Biochemist: What is the target, and where does the binder sit?

Structural biologist: It is an EthD domain-containing protein from Actinomycetes. An 88-residue helical minibinder lies against a helical stretch of it and the neighbouring strands and loops. Every structure and outcome here is computed, and none is measured.

Biochemist: The target sequence is: MYRIVVNYHHPEDPQAFLEYYRTTHAPLAKNLSGLSNYTWGVAESLDGSQPPYFVSAVLDWPSKEAALADLGSAEGQAASADMANFAQAGASMYALDLETVV

The starting binder is: SLHFAQAGLAAMASGDPEALKEVFKEVMEELKELREAAKSDEEAAELYRFNTELMILLVMAGAYAYEQEGMTEAARVAEEMLEELRSQ

The predicted pose of the binder on its target:
């Protein structure tokens, strides 16, 4: 299983970010037909301090090839292009080839 | 910035090898400028890293798509650009 994690930095307007992400971006990105799972959430530090990221999104595919096919499609291009509309503070991204324990 | 990453997406969608080369040349010049700013500005350093990571992901996905469609020259151009992005 192949995972991409997107950690969005703290935006100037957190409420506008959440509204746009929930109502526009996430519905757009779920059109990636190869996804096996797609979740996102507002970060919370366990010690109550400000977390290093505002929102983390987690996208799972059955394989790296499935992820690349989705990301190279028209739907993937649309989802990537849409980041300009809400991710002006940027993000940190990385991928994992997952090992399943349970 | 996300703006020049969007220009890279448009070129990837076209599949025209010459359009790809031209847009990636512009992208590399803008990344070079952002990298210079990153030497003295932490916000610029974060944006340089983000734009580089996003461009790598998009070029890697595009190279895969070109290979699947038998677009050999576009795939070669995308692979060369991927190598250049990773060598920074």
């Amino acid at each position: 299983m192949y995972r991409i994690v997107v950690n969005y930095h703290h935006p100037e307007d957190p409420q506008a970010f959440l509204e746009y992400y929930r109502t526009t971006h996430a519905p757009l990105a779920k059109n990636l037909s190869g996804l096996s799972n797609y979740t996102w959430g507002v970060a919370e530090s366990l010690d109550g301090s400000q977390p290093p990221y505002f929102v983390s999104a987690v996208l799972d595919w059955p394989s790296k090839e499935a992820a690349l096919a989705d990301l190279g499609s028209a739907e993937g291009q649309a989802a990537s292009a849409d980041m300009a509309n809400f991710a002006q503070a940027g993000a940190s991204m990385y991928a994992l080839d997952l090992e399943t324990v349970v | 910035s996300l703006h020049f990453a969007q220009a890279g997406l448009a070129a990837m969608a076209s599949g025209d090898p010459e359009a790809l080369k031209e847009v990636f040349k512009e992208v590399m010049e803008e990344l070079k400028e952002l990298r210079e700013a990153a030497k003295s500005d932490e916000e610029a350093a974060e944006l340089y890293r983000f734009n580089t990571e996003l461009m790598i992901l998009l070029v890697m996905a595009g190279a895969y798509a070109y290979e699947q469609e038998g677009m050999t020259e576009a795939a070669r151009v995308a692979e060369e650009m991927l190598e250049e992005l990773r060598s920074q």

How do they meet?

Structural biologist: Mostly through binder helix 3, which runs from target Met83 and Met93 across to Leu71 and Leu68. Binder helix 1 rests beside target Gln77 and Ala81. Each mutant is compared with the parent sequence, meaning the best design so far.

Biochemist: Take E53N. Binder Glu53 hydrogen-bonds to the backbone of target Met93. Would the swap disrupt binding?

Structural biologist: Yes, binding is predicted to weaken, so Glu53 stays. Asn53 only grazes Met93. It is both shorter and uncharged, and this mutant alone cannot say which difference matters.

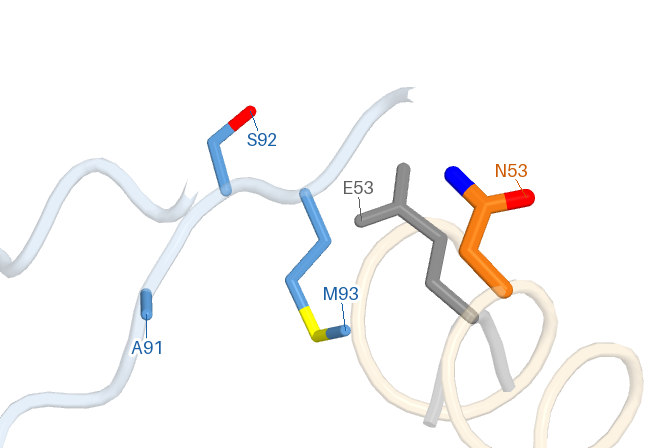
E53N near target Ala91, Ser92 and Met93, with the old side chain gray, the new one orange and target residues blue. Throughout, dashed lines are the polar contacts of just the one model drawn; the text follows the consensus of the predictions, so the two can differ.

Biochemist: Binder Ala65, in helix 3, has no lasting contact with the target. Could A65N boost affinity?

Structural biologist: Yes, a boost is predicted, and this becomes the parent sequence. Asn65 hydrogen-bonds to the backbone of target Leu68 and rests against Gly72, though binder Leu9 loses target Ser80. Glycine leaves the nearby backbone accessible, which probably suits a small amide.

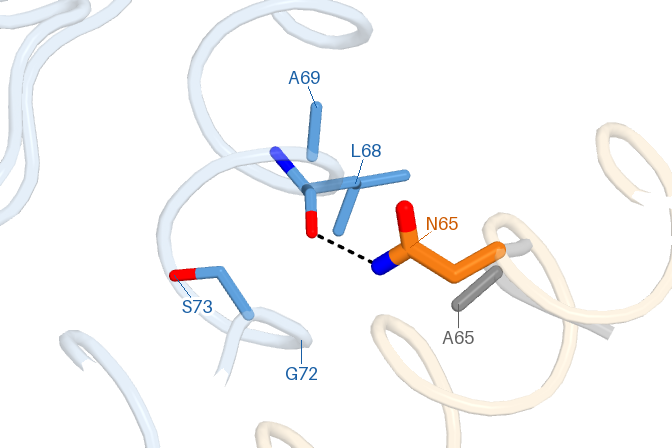
A65N beside target Leu68, Ala69, Gly72 and Ser73.

Biochemist: Binder Leu47, also in helix 3, just brushes target loop residues Gln88 and Gly90. Is L47D an upgrade or a downgrade?

Structural biologist: A predicted downgrade, so Leu47 remains. Asp47 makes no persistent contact. So little is lost that the contacts hardly explain it, although aspartate's poor fit in helices may contribute.

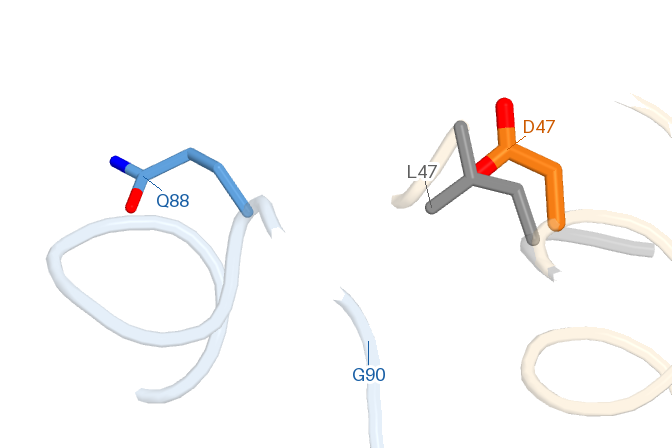
L47D near target Gln88 and Gly90.

Biochemist: In helix 3, binder Leu58 touches target Ser80, and binder Met60 touches target Leu68. How do L58H and M60D together affect the bound state?

Structural biologist: The modelled bound state is destabilised, and neither is kept. His58 touches target Leu71 and Ser80, hydrogen-bonding to Ser80 and the Leu71 backbone, but Asp60 only skims target Lys64 and Leu68. Binder Leu9 also loses target Gln77, and binder Tyr64 loses target Ala69. Lost nonpolar packing may outweigh the new bonds, though neither swap can be blamed alone.

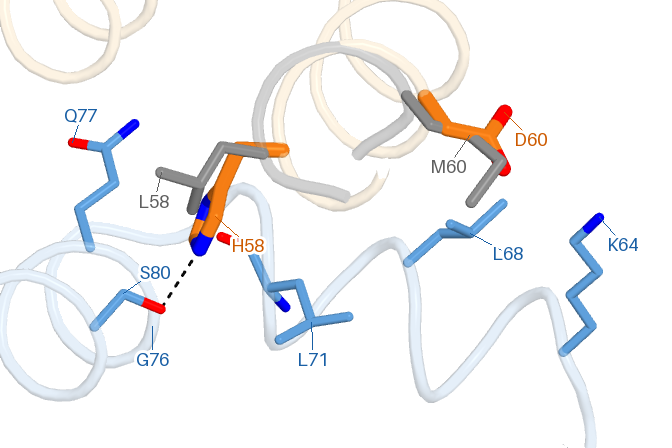
L58H and M60D among target Lys64, Leu68, Leu71 and Ser80.

Biochemist: Further along that helix, binder Ala61 sits against target Leu68 and Leu71, while binder Tyr64 covers target Glu65, Leu68 and Ala69. Is a mutant with A61F and Y64M going to bind worse?

Structural biologist: Yes, far worse in the prediction, so the parent sequence stands. The binder cannot be placed reliably, leaving no new contacts to interpret. Phenylalanine may be too bulky for alanine's space, but losing the tyrosine ring could also matter.

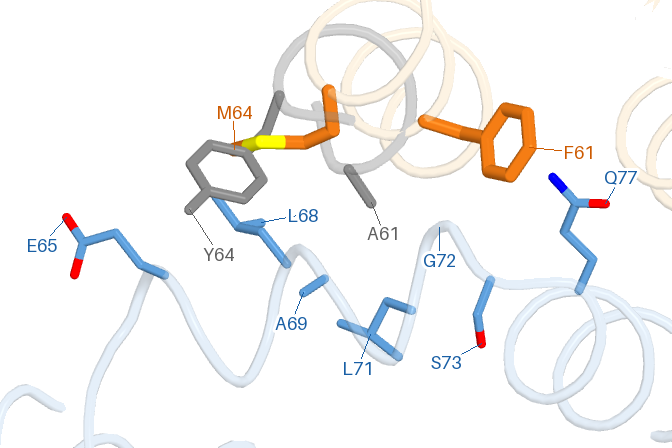
A61F and Y64M laid onto the parent sequence's pose, near target Glu65, Leu68, Ala69 and Leu71.

Biochemist: Binder Leu54, in helix 3, leans on target Met93, and binder Ala61 has those two leucines. Would L54M with A61H disrupt binding?

Structural biologist: Yes, severe disruption is predicted, and both are dropped. Again no trustworthy bound arrangement emerges. Both mutants with a ring at binder position 61 fare badly, which suggests crowding, although neither isolates that swap.

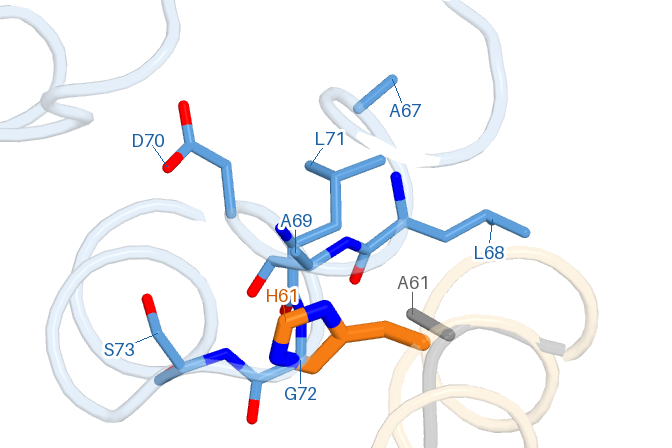
A61H laid onto the parent sequence's pose, near target Leu68, Leu71 and Gly72.

Biochemist: Binder Leu57, midway along helix 3, contacts target Ile4 and Leu71. Could L57W boost binding?

Structural biologist: No, it is expected to reduce binding, so Leu57 stays. Trp57 keeps target Ile4 and reaches Tyr2 and Ala95, but leaves Leu71. Binder Asn65 gains hydrogen bonds to the target backbone at Ala69 and Gly72, while binder Glu53 trades its bond to target Met93 for simple contact. The large ring may shift how the helix sits.

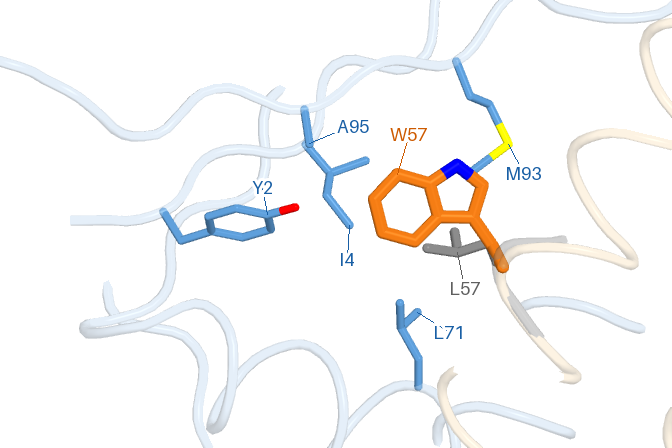
L57W among target Tyr2, Ile4, Leu71, Met93 and Ala95.

Biochemist: Back to binder Leu58, against target Ser80. Is L58M an upgrade or a downgrade?

Structural biologist: Neither; it is a sideways move in the prediction and is not carried forward. Met58 keeps Ser80 and adds target Gln77. The side chains are similarly sized and nonpolar, so they probably do much the same job in this parent sequence.

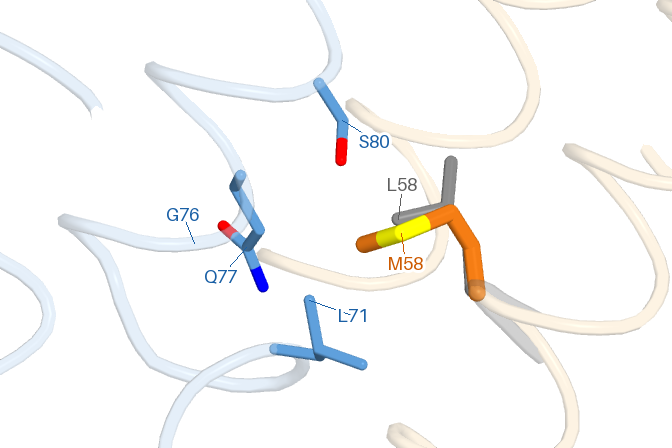
L58M beside target Leu71, Gly76, Gln77 and Ser80.

Biochemist: Binder Asn65 bonds to the target's Leu68 backbone and touches its Gly72. How would you characterise the impact of N65W on the bound state?

Structural biologist: It is predicted to be greatly destabilised, so Asn65 remains. Trp65 holds no stable contact with the target. Since alanine also lacks the hydrogen bond, the size of the drop suggests an added penalty for bulk so near the target helix.

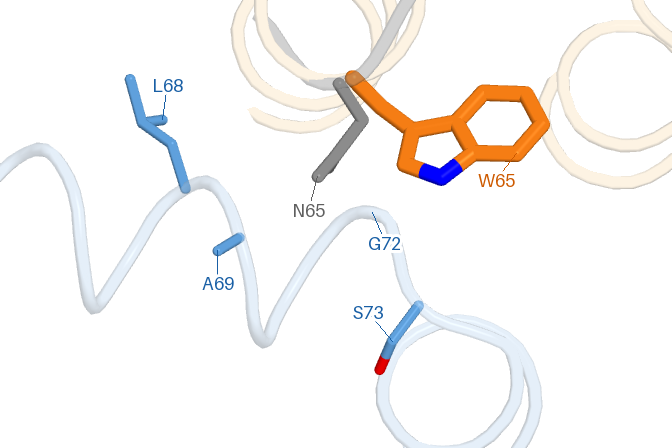
N65W near target Leu68, Ala69, Gly72 and Ser73.

Biochemist: Binder Phe50, in helix 3, nestles among target Met83, Gly90, Ala91 and Met93. Is F50W going to bind worse?

Structural biologist: No, about equally by the prediction, and Phe50 is retained. Trp50 meets the same residues, and binder Leu9 regains target Ser80. This patch apparently accepts either aromatic side chain without rewarding the larger.

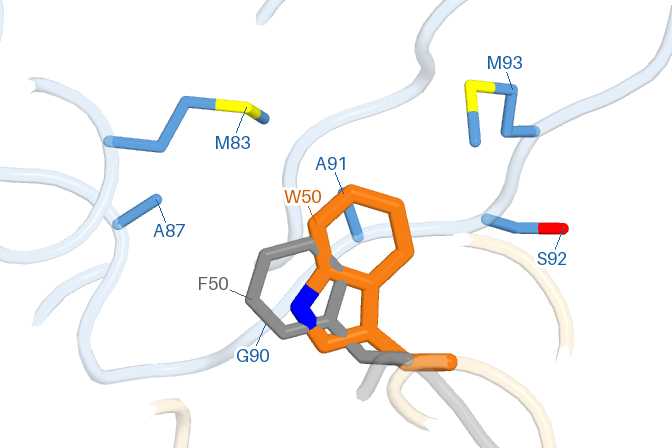
F50W among target Met83, Gly90, Ala91 and Met93.

Biochemist: In helix 1, binder Ala13 scarcely reaches target Gln77. Would A13S disrupt binding?

Structural biologist: No, modelled binding looks undisturbed, and the parent sequence is unchanged. Ser13 makes the same glancing contact, so its hydroxyl probably has little to do at this edge.

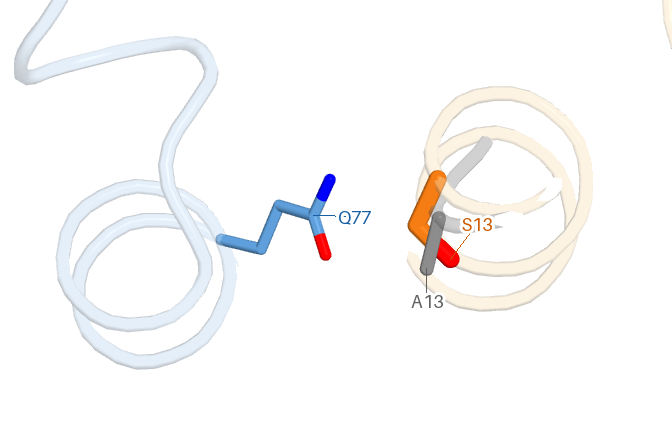
A13S near target Gln77.

Biochemist: Binder Leu9, in helix 1, lies against target Gln77 and Ala81. Binder Glu46, in helix 3, meets target His9. Could L9E with E46R boost affinity?

Structural biologist: Yes, stronger binding is predicted, and both enter the parent sequence. Glu9 keeps Gln77 but loses Ala81, while Arg46 still touches His9. The contacts don't explain the gain. Altered electrostatics might, but neither swap can take the credit alone.

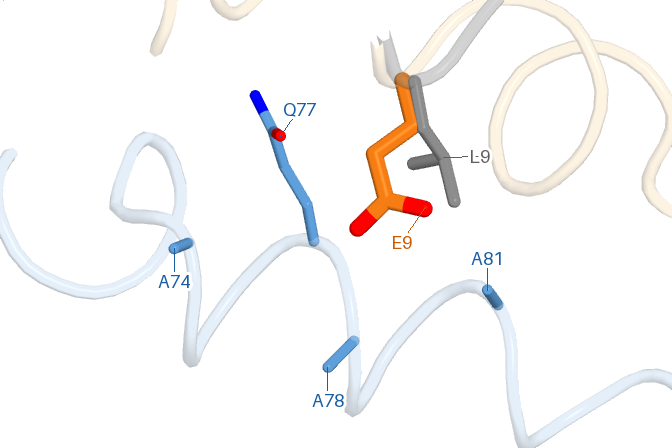
L9E beside target Ala74, Gln77, Ala78 and Ala81.

Biochemist: Binder Gln6, in helix 1, now touches target Ala81, and binder Tyr64 touches target Glu65 and Leu68. Is Q6W with Y64N an upgrade or a downgrade?

Structural biologist: A computed downgrade, so neither is adopted. Trp6 still meets Ala81, but Asn64 retains only Leu68, and binder Asn65 loses its bond to that residue's backbone. Removing the tyrosine ring may loosen this end of helix 3, though Trp6 could contribute to the drop.

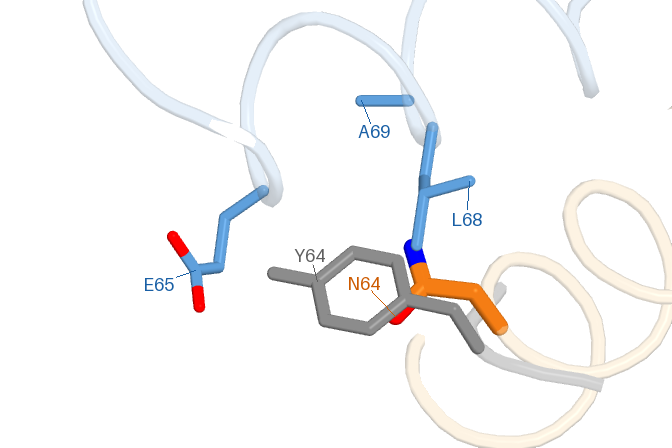
Y64N beside target Glu65, Leu68 and Ala69.

Biochemist: Binder Glu9 rests on target Gln77. What does reversing its charge with E9R do to the bound state?

Structural biologist: Its predicted stability is essentially unaltered, and Glu9 stays. Arg9 contacts target Ala81 instead, while binder Leu2 and Gln6 lose target Ala84 and Ala81, respectively. A negative charge therefore seems unnecessary at this position.

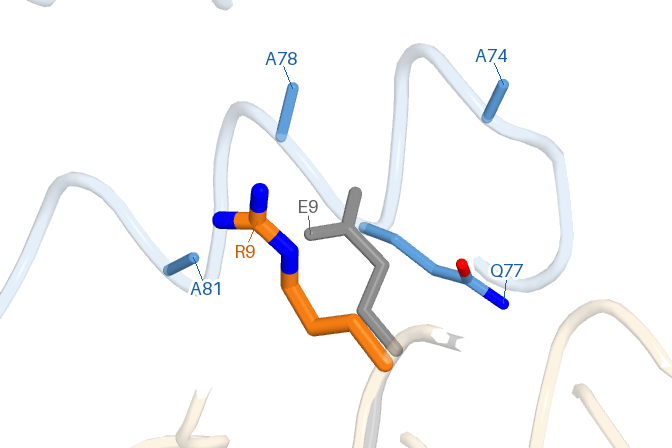
E9R near target Ala74, Gln77, Ala78 and Ala81.

Biochemist: Binder Leu58 still contacts target Ser80. In the present parent sequence, is L58M going to bind worse?

Structural biologist: No, it is predicted to bind better, and it is carried forward. Met58 touches target Gln77 and Ser80, and its backbone hydrogen-bonds to Gln77. Binder Glu9 gains target Ala78 and Ala81, and binder Leu54 exchanges target Met83 for Ser80. Binder Leu57 loses target Ile4, and binder Asn65 its bond to target Leu68. The same swap is neutral without Glu9 and Arg46, so its value seems to depend on them, perhaps through a small resettling of the helices.

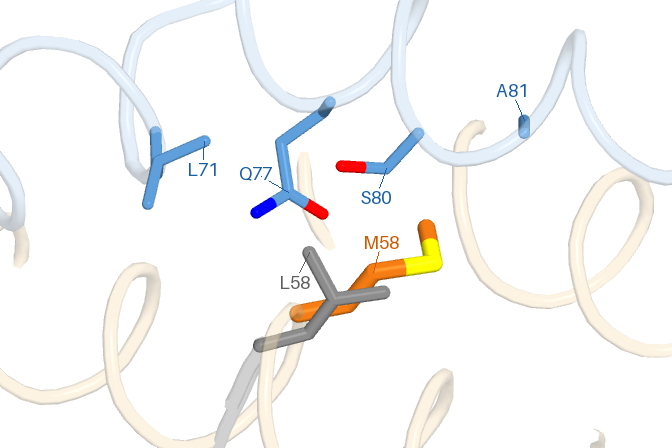
L58M among target Leu71, Gln77, Ser80 and Ala81.

Biochemist: Binder Glu53 still hydrogen-bonds to the target's Met93 backbone. Would E53D disrupt binding?

Structural biologist: No, predicted binding holds level, and Glu53 is retained. Asp53 loses the bond and hardly reaches Met93, just like Asn53. That hints that negative charge matters more than the bond, although the two swaps have different parent sequences.

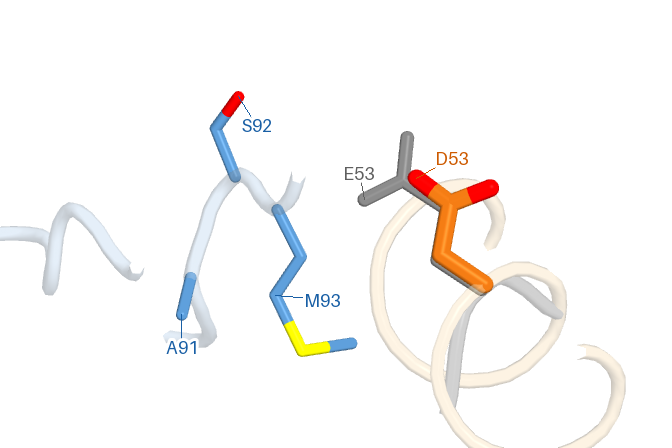
E53D near target Ala91, Ser92 and Met93.

Biochemist: Binder Ala19, in helix 2, makes no regular target contact. Could A19L boost binding?

Structural biologist: No, binding is expected to stay level, so Ala19 remains. Leu19 doesn't engage the target either, probably because it is too far away.

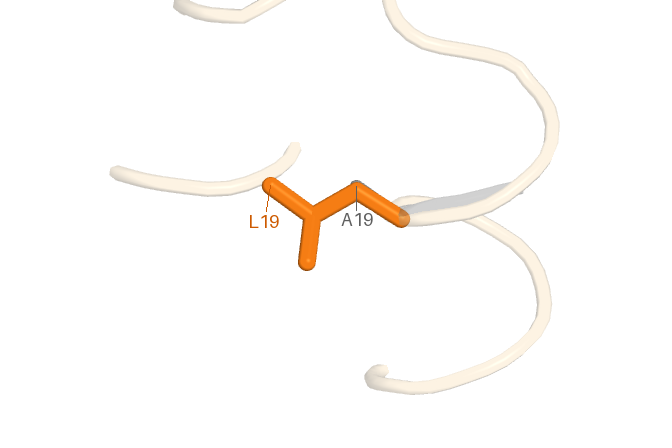
A19L, with no target residue close enough to be drawn.

Biochemist: Which design ranks best overall?

Structural biologist: The one carrying L9E, E46R, L58M and A65N. It is predicted to bind far better than the start, with a confidently modelled interface. Its sequence is: SLHFAQAGEAAMASGDPEALKEVFKEVMEELKELREAAKSDEEAARLYRFNTELMILMVMAGAYNYEQEGMTEAARVAEEMLEELRSQ

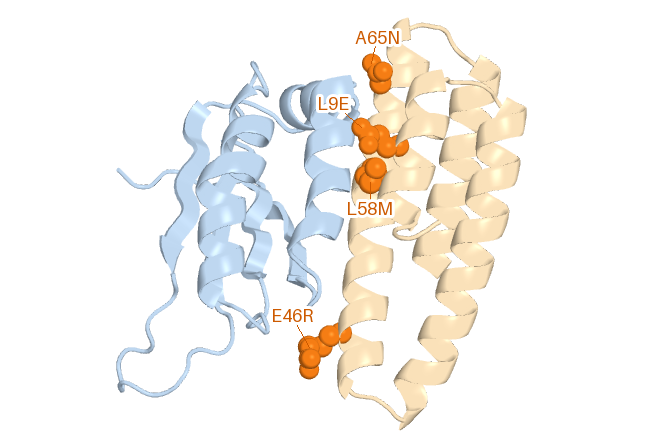
The final complex, with the target pale blue, the binder pale orange and side chains that differ from the start as orange spheres.

Biochemist: So what does this target want from a binder?

Structural biologist: The predictions favor a largely nonpolar face on helix 3. Binder position 50 takes phenylalanine or tryptophan against target Met83 and Met93. Binder Leu54 meets target Ser80 and Met93, while binder Leu57, Met60, Ala61 and Tyr64 cover the target's Leu68 and Leu71 patch. Methionine at binder position 58 suits target Gln77 and Ser80, though its advantage appears only alongside binder Glu9 and Arg46.

Among polar residues, they favor an acid at binder position 53, near the target's Met93 backbone, and asparagine at 65, which bonds to the target's Gly72 backbone in the best design. Helix 1 seems more forgiving, accepting either charge at 9 and serine at 13.

They disfavor tryptophan at binder positions 57 and 65, aspartate at 47 and asparagine at 53. Rings at 61 and short polar replacements at 60 or 64 also look best avoided, though that evidence comes only from paired swaps.